Student: Let's begin with the surface that the binder covers. The target is a SAM-dependent methyltransferase from Streptomycetaceae, an enzyme of the family that transfers methyl groups from S-adenosylmethionine, and the binder is an 86-residue minibinder. What does that surface look like?
Target sequence: MLIAKAVCRELELAVCDGPVVRLREGVDPVVADGVHRVLTRSGACWSFRQRAYVFADLYPSGRAAELVERIVARRCAVPRPDRGVVSCPQSIAELLWSEIPHGEGMEALEPSAGHGVLAAEGAARGWVMDCYEIDGDRAADITRAGIARTVGTADFLTIEARAEYDAVVMYPPHRRNVAVEHILHAHRFLRPGGVLGALVSIGIENTAGPAGRKFQELLKCSSYIHVLDDHDFEDGYLLSPTGLRLRAQLLYLYADDAQG
Starting binder sequence: MKLDYVDVEIDGNKIRLILKDDEVLRILREKYEKSKEKNNGNKLTENGLSLPASKETLKALKAFARHASASSKKREEAIKEFKKLI

Here is the predicted structure of the unmutated complex.
């Protein structure tokens, strides 16, 4: 679908700084809405803090100007295969799995799998992997890669828990309260003696509210944390969808034996 | 002072062990007091005890964390192995 010439003109006048696109002040609301739609369909997210559109997957050195030029030349969005999802770095996936005991034919789950980076590493290590991913295109990509036994296209929080996995590996949404909800739910999928490994933001253990308190009780039963630094990956940080640097850590939770 | 976790530092890596076992915490506090007399880099924090540790001690602490809510037998075995490394 072709975008209006007025939208193209505003994109030509926008200021691009690396992954960031900033519109002029005072843009007509109808035109601004058109800009919003085409940039977000091309993989950008609006950042309230920066008051700009950010292509987070272009960090550290990618240039949004090149994408904007392509959008203007085509007069439509540029398809982006990664769809703005920030994937777990491969080196961190390897580190996460290195702390999980392996046995032939053991079964593991990656909820909210994104592009399936953790599942791919598990499969390479001989795990039987199941995945859930809410986005149908990403779920289909995981299926085509042949790395998972099953891929469910669903919101993971809606799936009835069954304690059927030896491990759960996850990189949940970066917001602490959402991440905690996903972890609490995922923990219920573990067999007795199973282990959950998660890539999460620093300070998740201090999450407020009823879910946060439940999470803190779970942490005190059987857990440990590995705080990531520069030696674990290039900068020791993850980028949020808006390009903010986030300090990260690996969290390990263990399921009780079947006494429970 | 309230001790909710133990920070362990090896080769610049920081591991936080959230432990809810009074026996293990007592053993770690006792070791801290002895090493405080030797001035070997241990410190108390507002939320726990931080100490430099060997890779063998870290391995033992991780094994204990895995079995902290396990059956009495597995927990006792993990404590016994941990005591050997102290």
């Amino acid at each position: 679908m072709l975008i209006a010439k007025a939208v193209c003109r505003e994109l030509e006048l926008a200021v691009c700084d690396g992954p960031v696109v900033r519109l002029r002040e005072g843009v007509d609301p109808v035109v601004a809405d058109g800009v919003h739609r085409v940039l977000t369909r091309s993989g950008a997210c609006w950042s309230f803090r920066q008051r700009a559109y950010v292509f987070a997957d272009l960090y550290p050195s990618g240039r949004a100007a090149e994408l904007v030029e392509r959008i203007v030349a085509r007069r439509c969005a540029v398809p982006r295969p990664d769809r703005g999802v920030v994937s777990c770095p491969q080196s961190i996936a390897e580190l996460l799995w290195s702390e999980i005991p392996h046995g032939e034919g053991m079964e593991a789950l990656e909820p909210s799998a994104g592009h399936g980076v953790l599942a791919a590493e598990g499969a390479a290590r001989g795990w039987v992997m199941d995945c859930y991913e809410i986005d149908g295109d990403r779920a289909a990509d995981i299926t085509r890669a042949g790395i998972a036994r099953t891929v469910g296209t669903a919101d993971f929080l809606t799936i009835e828990a069954r304690a059927e996995y030896d491990a759960v590996v996850m990189y949940p949404p970066h917001r602490r309260n959402v991440a905690v909800e996903h972890i609490l739910h995922a923990h219920r999928f573990l067999r007795p003696g199973g282990v959950l490994g998660a890539l999460v933001s620093i300070g998740i253990e201090n999450t407020a509210g009823p879910a946060g308190r439940k999470f803190q009780e779970l942490l005190k039963c059987s857990s440990y944390i590995h705080v990531l630094d520069d030696h674990d990956f290039e900068d020791g940080y993850l980028l949020s969808p808006t390009g903010l640097r986030l300090r990260a850590q690996l969290l390990y939770l263990y399921a009780d034996d079947a006494q429970g | 002072m309230k001790l909710d976790y133990v920070d362990v530092e090896i080769d610049g890596n920081k591991i936080r062990l959230i432990l809810k076992d009074d026996e293990v915490l007592r053993i770690l506090r006792e070791k801290y007091e002895k090493s405080k007399e030797k001035n070997n880099g241990n410190k108390l924090t507002e939320n726990g005890l931080s100490l430099p540790a060997s890779k063998e001690t870290l391995k033992a602490l991780k094994a204990f964390a895995r079995h902290a809510s396990a059956s009495s037998k597995k927990r006792e075995e993990a404590i016994k192995e941990f005591k050997k490394l102290i």

Tutor: In the models, its core is a target strand running through S223, Y224, I225 and H226, with Y254 on another strand. Around it lie helix residues E99, Q216, L219, K220, C221 and S222, and loop residues such as E205, V227 and D257. So the patch mixes aromatic rings, greasy side chains, exposed backbone and several acids. Everything said here about structure or binding comes from computation, not from measurement. The starting binder has no confident predicted pose, so it is the first incumbent but shows no contacts we can trust.

Student: Trial 1 is K36R/A65M. K36 sits in a binder loop and A65 on helix 2, and neither has a reliable contact. What happens?

Tutor: The pair ranks worse, so the starting design remains the incumbent. There is still no confident pose, and the contacts cannot say why.

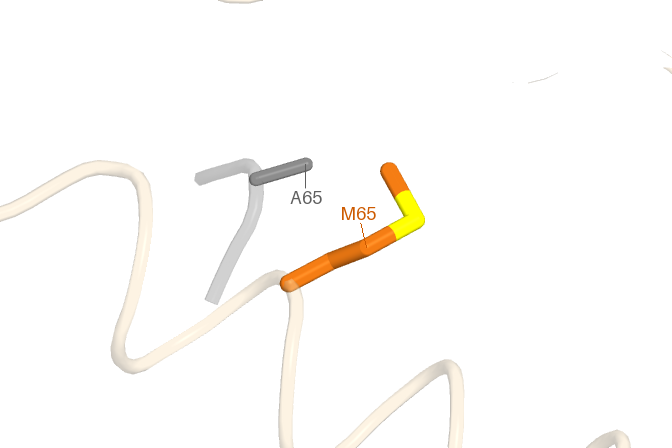
Close-up of A65M, old side chain gray and new one orange; target residues are blue in these views, but none is close enough to be drawn here. Only one of the repeated predictions is pictured each time, with dashes for its possible hydrogen bonds; the text follows the consensus of the predictions, so the two can differ.

Student: Trial 2 is K62L/S71A, which trades a charged helix 2 residue for a greasy one and trims a loop serine. Again, the old residues have no dependable contacts. Does it help?

Tutor: No, predicted binding is reduced, and the incumbent stays. Without a confident pose before or after, any reason would be guesswork.

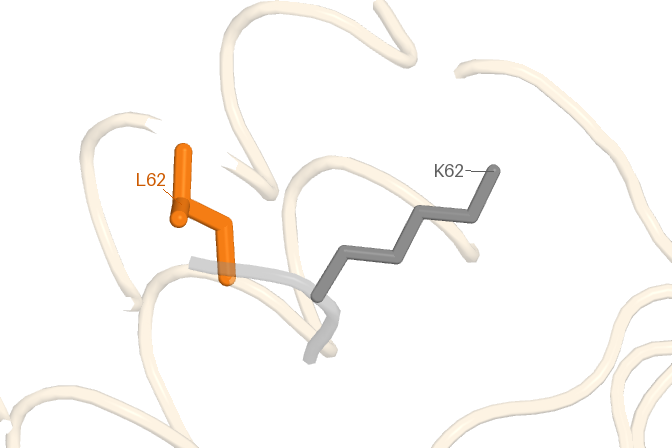
Close-up of K62L, with no target residue close enough to be drawn.

Student: Trial 3, R66E/A68P, reverses a charge on helix 2 and puts a proline in the loop just after it. There is no trusted contact to start from. How does it rank?

Tutor: It is a poorer predicted binder than the incumbent, which is kept. The pose remains uncertain, so this result is also unexplained.

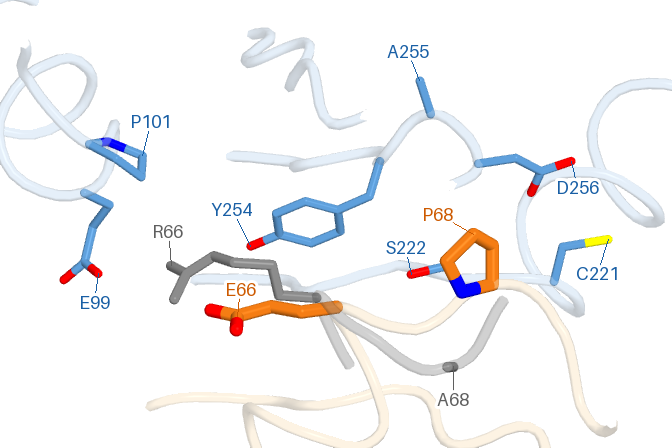
Close-up of R66E/A68P, with target residues E99, P101, C221, S222, Y254, A255 and D256.

Student: Trial 4 moves to the binder's strand 2 with I15Y/L17F, two aliphatic residues becoming aromatic. Their old contacts are unknown too. What do the predictions say?

Tutor: This one ranks better and becomes the incumbent, now with a confident pose. Y15 hydrogen-bonds to target E99 and lies against E99, Y224 and H226, while F17 rests on Y224. Aromatic side chains probably suit this ring-rich stretch of the target, though the trial cannot divide the credit between them.

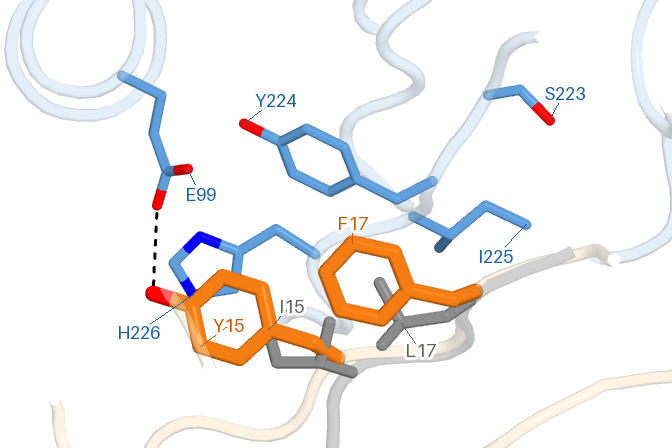
Close-up of I15Y/L17F, with target residues E99, S223, Y224, I225 and H226.

Student: Now there is a pose to read. Trial 5 is R66S/A70H. R66, on helix 2, leans on target Y254, and A70, in the next loop, only grazes D256 and D257. What changes?

Tutor: Very little: predicted binding is about unchanged, and the incumbent is not replaced. S66 still meets Y254, and H70 grazes D256 alone. Elsewhere, A65 gains contact with S222, but N13 loses a hydrogen bond to H226 and K74 a salt bridge with D257. Since Y254 stays covered, the arginine's extra length may matter little here.

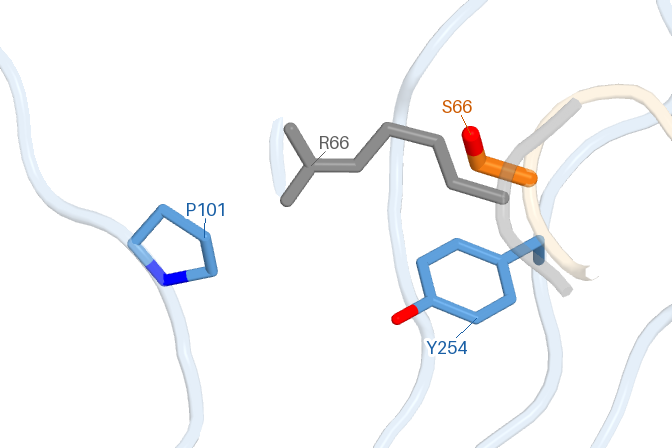
Close-up of R66S, with target residues P101 and Y254.

Student: Trial 6 tries A65M alone, this time in a design with a pose. A65 sits on helix 2 against target Y254. Does a bigger side chain pay off?

Tutor: It does; the single substitution ranks better and is carried forward. M65 reaches S222 and S223 as well as Y254, and the binder's M1 now lies against Q216 and K220, although N13 gives up its hydrogen bond to H226. The likely reason is size, since methionine can cover more surface than alanine.

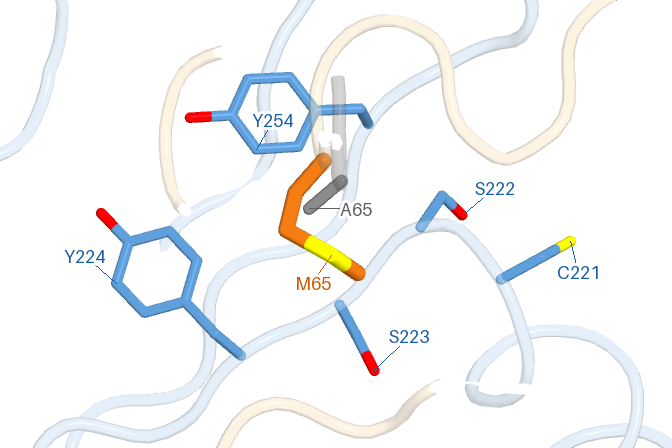
Close-up of A65M, with target residues C221, S222, S223, Y224 and Y254.

Student: Trial 7 is F64I, right beside it on helix 2. F64 has no steady contact with the target. Would a smaller residue matter?

Tutor: Hardly. It ranks about level with the incumbent, which stays. I64 makes faint contact with C221, while L3 comes away from E205 and K220. A residue that does little at the interface can plausibly be changed at little cost.

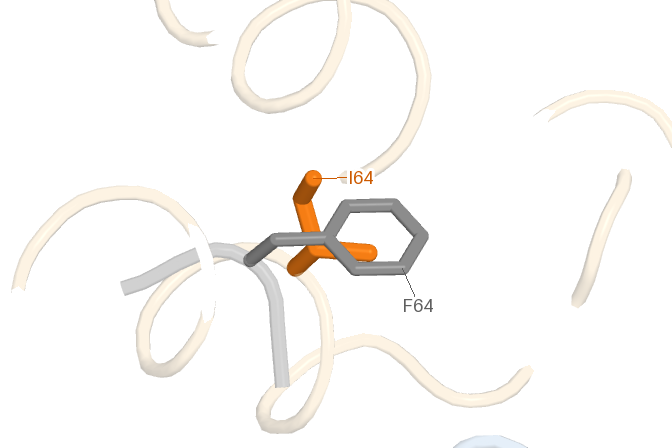
Close-up of F64I, with no target residue close enough to be drawn.

Student: Trial 8 is F17M/A68L. F17, on strand 2, stacks up against target Y224, and A68, in the loop after helix 2, lightly meets C221 and S222. Which way does it go?

Tutor: Predicted binding is reduced, so both substitutions are dropped. M17 has only light contact with S223 and Y224, L68 gains nothing over alanine, and M1 leaves Q216. Losing the aromatic ring beside Y224 may be the cause, but the trial does not isolate it.

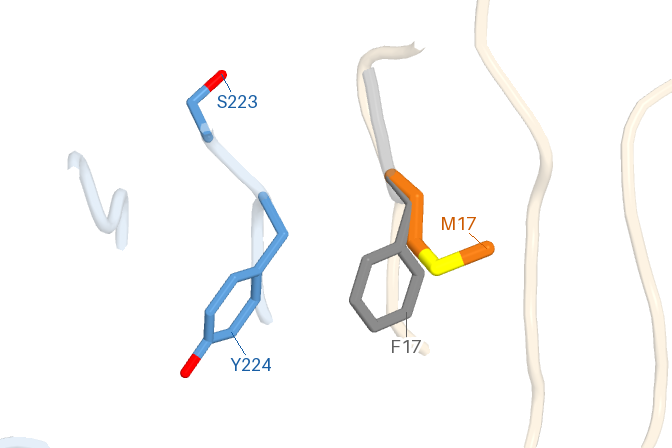
Close-up of F17M, with target residues S223 and Y224.

Student: Trial 9 is D4K/R29K. D4 is in a loop near the start of the binder and R29 is on helix 1. Neither steadily touches the target, so does anything move?

Tutor: Yes, it ranks better and becomes the incumbent. The new lysines still touch nothing, but L3 now also meets Q216, N13 hydrogen-bonds to H231, and R16 forms a salt bridge with E205. One guess is charge: D4 neighbors L3, which lies against acidic E205, so removing a negative charge there could help. The contacts do not prove it, and the two substitutions are not separated.

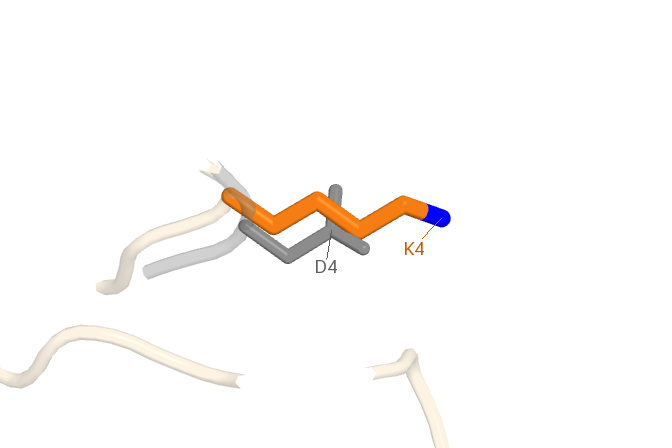
Close-up of D4K, with no target residue close enough to be drawn.

Student: Trial 10 is A68P/E76Q. A68 still just skims target C221 and S222, and E76, on helix 3, touches nothing steadily. Is proline a good idea?

Tutor: Not by this prediction: the design ranks worse and the incumbent holds. P68 actually sits more firmly against C221 and S222, and Y15 hydrogen-bonds to E99, yet L3 loses E205, Q216 and K220. Proline's stiff backbone may not suit this loop, though E76Q changes at the same time.

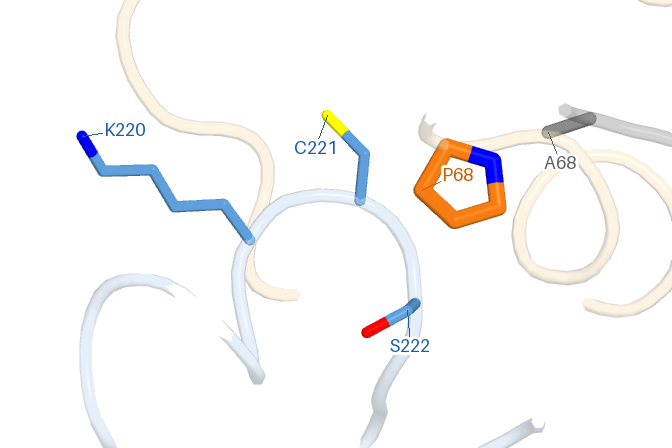
Close-up of A68P, with target residues K220, C221 and S222.

Student: Trial 11 is L3M/I18T. L3, in the first loop, lies against target E205, Q216 and K220. I18, on strand 2, covers L219 and hydrogen-bonds through its backbone to the backbone of S223. How does the pair fare?

Tutor: It is a poorer predicted binder, and the incumbent stays. M3 keeps only K220, while T18 keeps the backbone bond but swaps L219 for K220. N13 and R16 also lose their polar links to H231 and E205. Threonine is smaller and more polar than isoleucine, so it may cover greasy L219 less well; the share due to L3M is unknown.

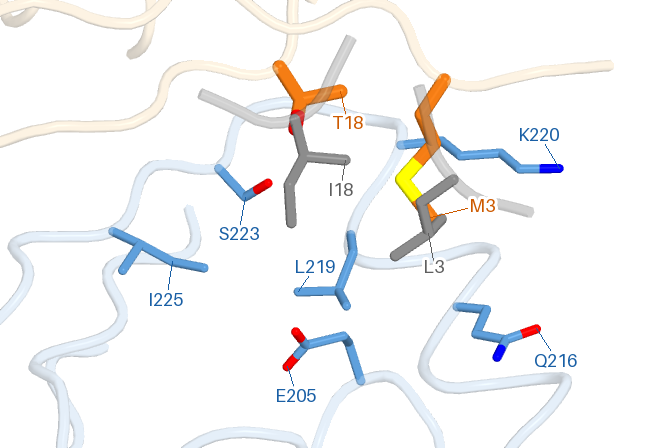
Close-up of L3M/I18T, with target residues E205, Q216, L219, K220, S223 and I225.

Student: Trial 12 is K14M/R66F. K14, on strand 2, has a backbone-to-backbone hydrogen bond with target V227, and R66 rests on Y254. Both become greasier. Better?

Tutor: Worse, so neither is kept. M14 retains the bond and adds contact with V227, and F66 touches G193 as well as Y254. Against that, N13 loses H231, R16 loses its salt bridge with E205, and I18 loses its backbone bond to S223. The extra greasy contact perhaps fails to repay those polar losses.

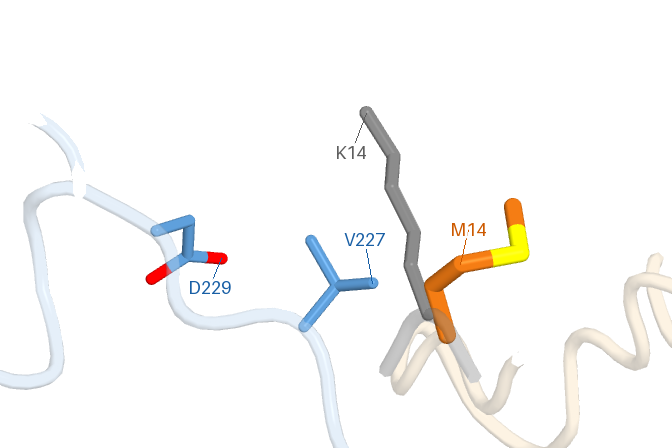
Close-up of K14M, with target residues V227 and D229.

Student: Trial 13 tests A68P by itself, in the loop where A68 has slight contact with target C221 and S222. What does the isolated change show?

Tutor: It ranks worse even alone, and the incumbent remains. P68 meets S222, A255 and D256, and K20 gains a backbone bond to K220, while N13 loses H231. More contact at this position brings no gain, which again fits the idea that a rigid proline is unwelcome here.

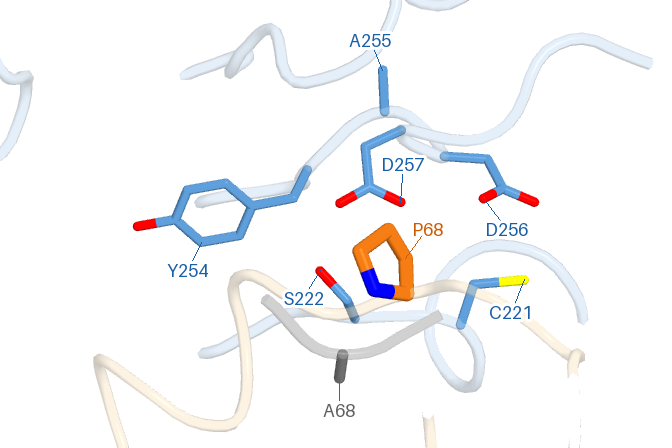
Close-up of A68P, with target residues C221, S222, Y254, A255, D256 and D257.

Student: Trial 14 is M65K/E77K. M65, on helix 2, lies against target S222 and Y224, while E77, on helix 3, has no steady contact. Does a charged residue belong at 65?

Tutor: The predictions favor it: the pair ranks better and is the new incumbent. The side chain of K65 hydrogen-bonds to the backbone of L219 and K220 and still covers S222, S223 and Y254. Y15 regains its bond to E99, though R16 loses its salt bridge with E205. Lysine offers both length and a polar end, which methionine lacks, but E77K may contribute too.

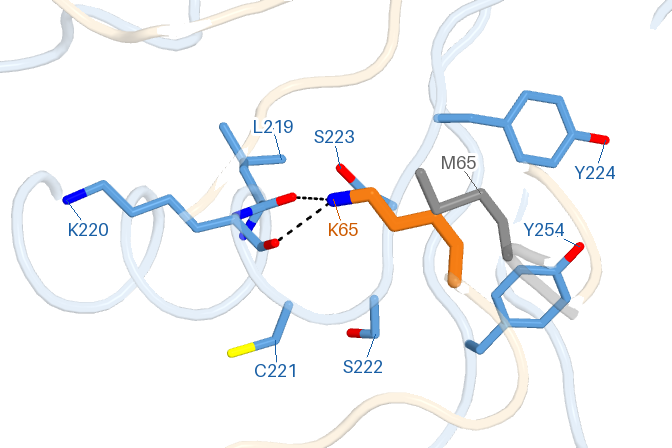
Close-up of M65K, with target residues L219, K220, C221, S222, S223, Y224 and Y254.

Student: Trial 15 is Y15I/K65L. Y15 hydrogen-bonds to target E99 and lies on Y224 and H226; K65 has the contacts you just described. What if both turn aliphatic?

Tutor: The design ranks far worse, and the incumbent is untouched. I15 still covers Y224 and H226, and L65 covers S222, Y224 and Y254, but the bonds to E99 and to the backbone of L219 and K220 are gone. Greasy contact alone seems a poor substitute for those polar links, with the blame shared between two positions.

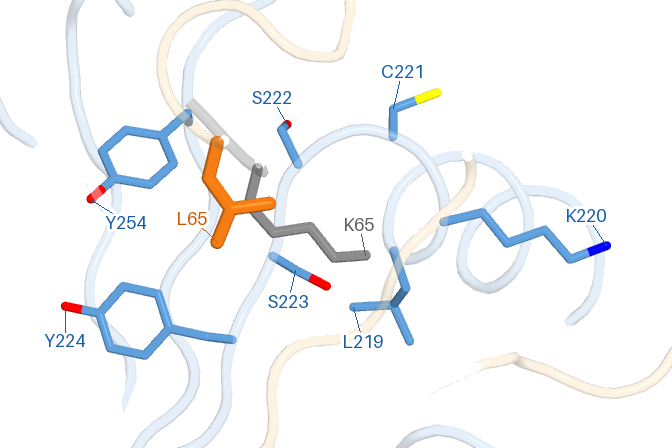
Close-up of K65L, with target residues L219, K220, C221, S222, S223, Y224 and Y254.

Student: Trial 16 is K14F/R16Q on strand 2. Both old residues hydrogen-bond through their backbones, K14 to target V227 and R16 to I225, and their side chains cover those same residues. Is the exchange tolerated?

Tutor: Predicted binding is reduced, so the incumbent stands. F14 keeps everything K14 had, whereas Q16 keeps its backbone bond but no longer covers I225. Glutamine's shorter, uncharged side chain may be the weak point, although K14F is not cleared.

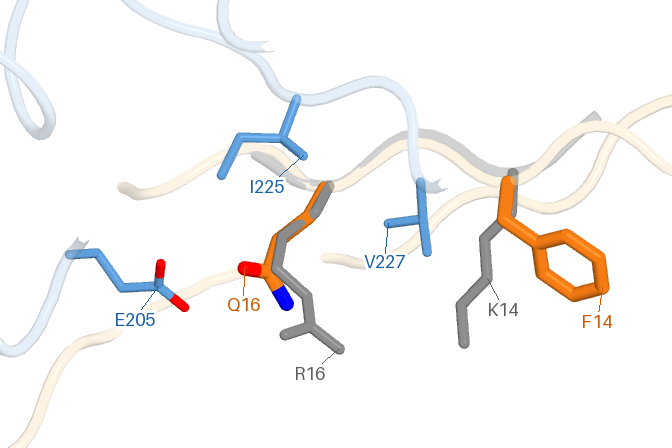
Close-up of K14F/R16Q, with target residues E205, I225 and V227.

Student: Trial 17 is Y15D alone. Y15 is again the residue bonded to target E99 and resting on Y224 and H226. Could an acid work there?

Tutor: It ranks worse, and the incumbent is retained. D15 hydrogen-bonds to H226 but loses E99 and its cover of Y224. An acid lacks the aromatic ring and would probably be repelled by acidic E99.

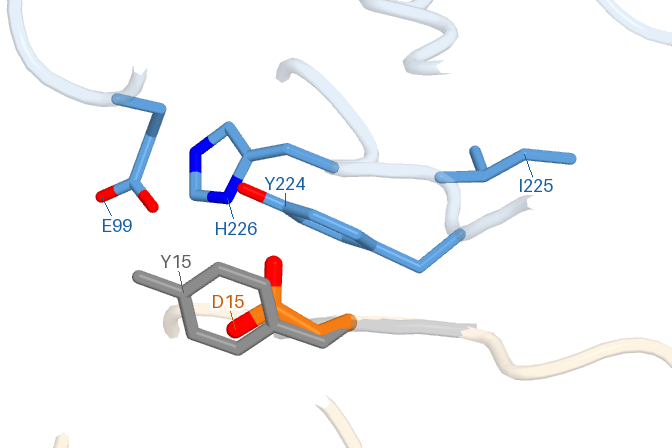
Close-up of Y15D, with target residues E99, Y224, I225 and H226.

Student: So which design stands at the end?

Tutor: The incumbent from trial 14, which ranks far better than the start and has a confident predicted interface. It carries D4K, I15Y, L17F, R29K, A65K and E77K.
Final binder sequence: MKLKYVDVEIDGNKYRFILKDDEVLRILKEKYEKSKEKNNGNKLTENGLSLPASKETLKALKAFKRHASASSKKREKAIKEFKKLI

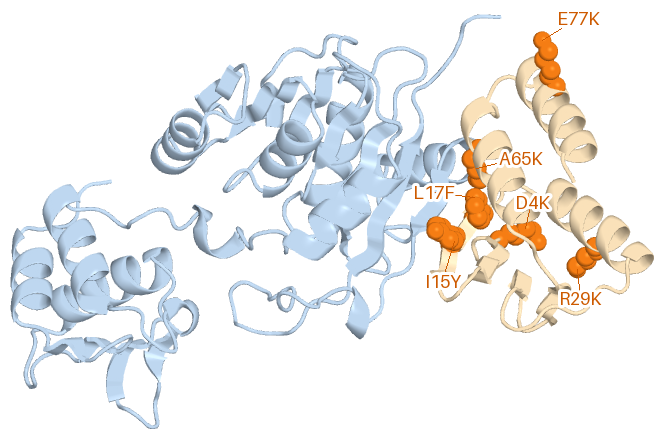
The whole final complex, target pale blue and binder pale orange, with the side chains that differ from the start as orange spheres.

Student: What, then, does this target want from a binder?

Tutor: The predictions favor a strand laid along target S223 to V227, with K14 and R16 bonding through their backbones. Position 15 wants an aromatic residue that can also hydrogen-bond: tyrosine meets E99, Y224 and H226, and aspartate alone does worse. Phenylalanine at 17 and isoleucine at 18 look favorable, as does arginine at 16, but their replacements were only tried in pairs.

On helix 2, position 65 wants reach. Methionine improves on alanine by itself, and lysine, tried along with E77K, does better still by bonding to the backbone of L219 and K220. Nearby, K62 forms a salt bridge with E99 in the final model, and K74 on helix 3 bonds to the backbone of D257 and Q259; neither role is tested by a substitution in a confident pose. Position 66 seems more forgiving, since serine does about as well as arginine.

What to avoid is proline at 68, which ranks worse alone and in both pairings, and an acid at 15, facing E99. It also seems unwise to give up polar links for greasy cover alone.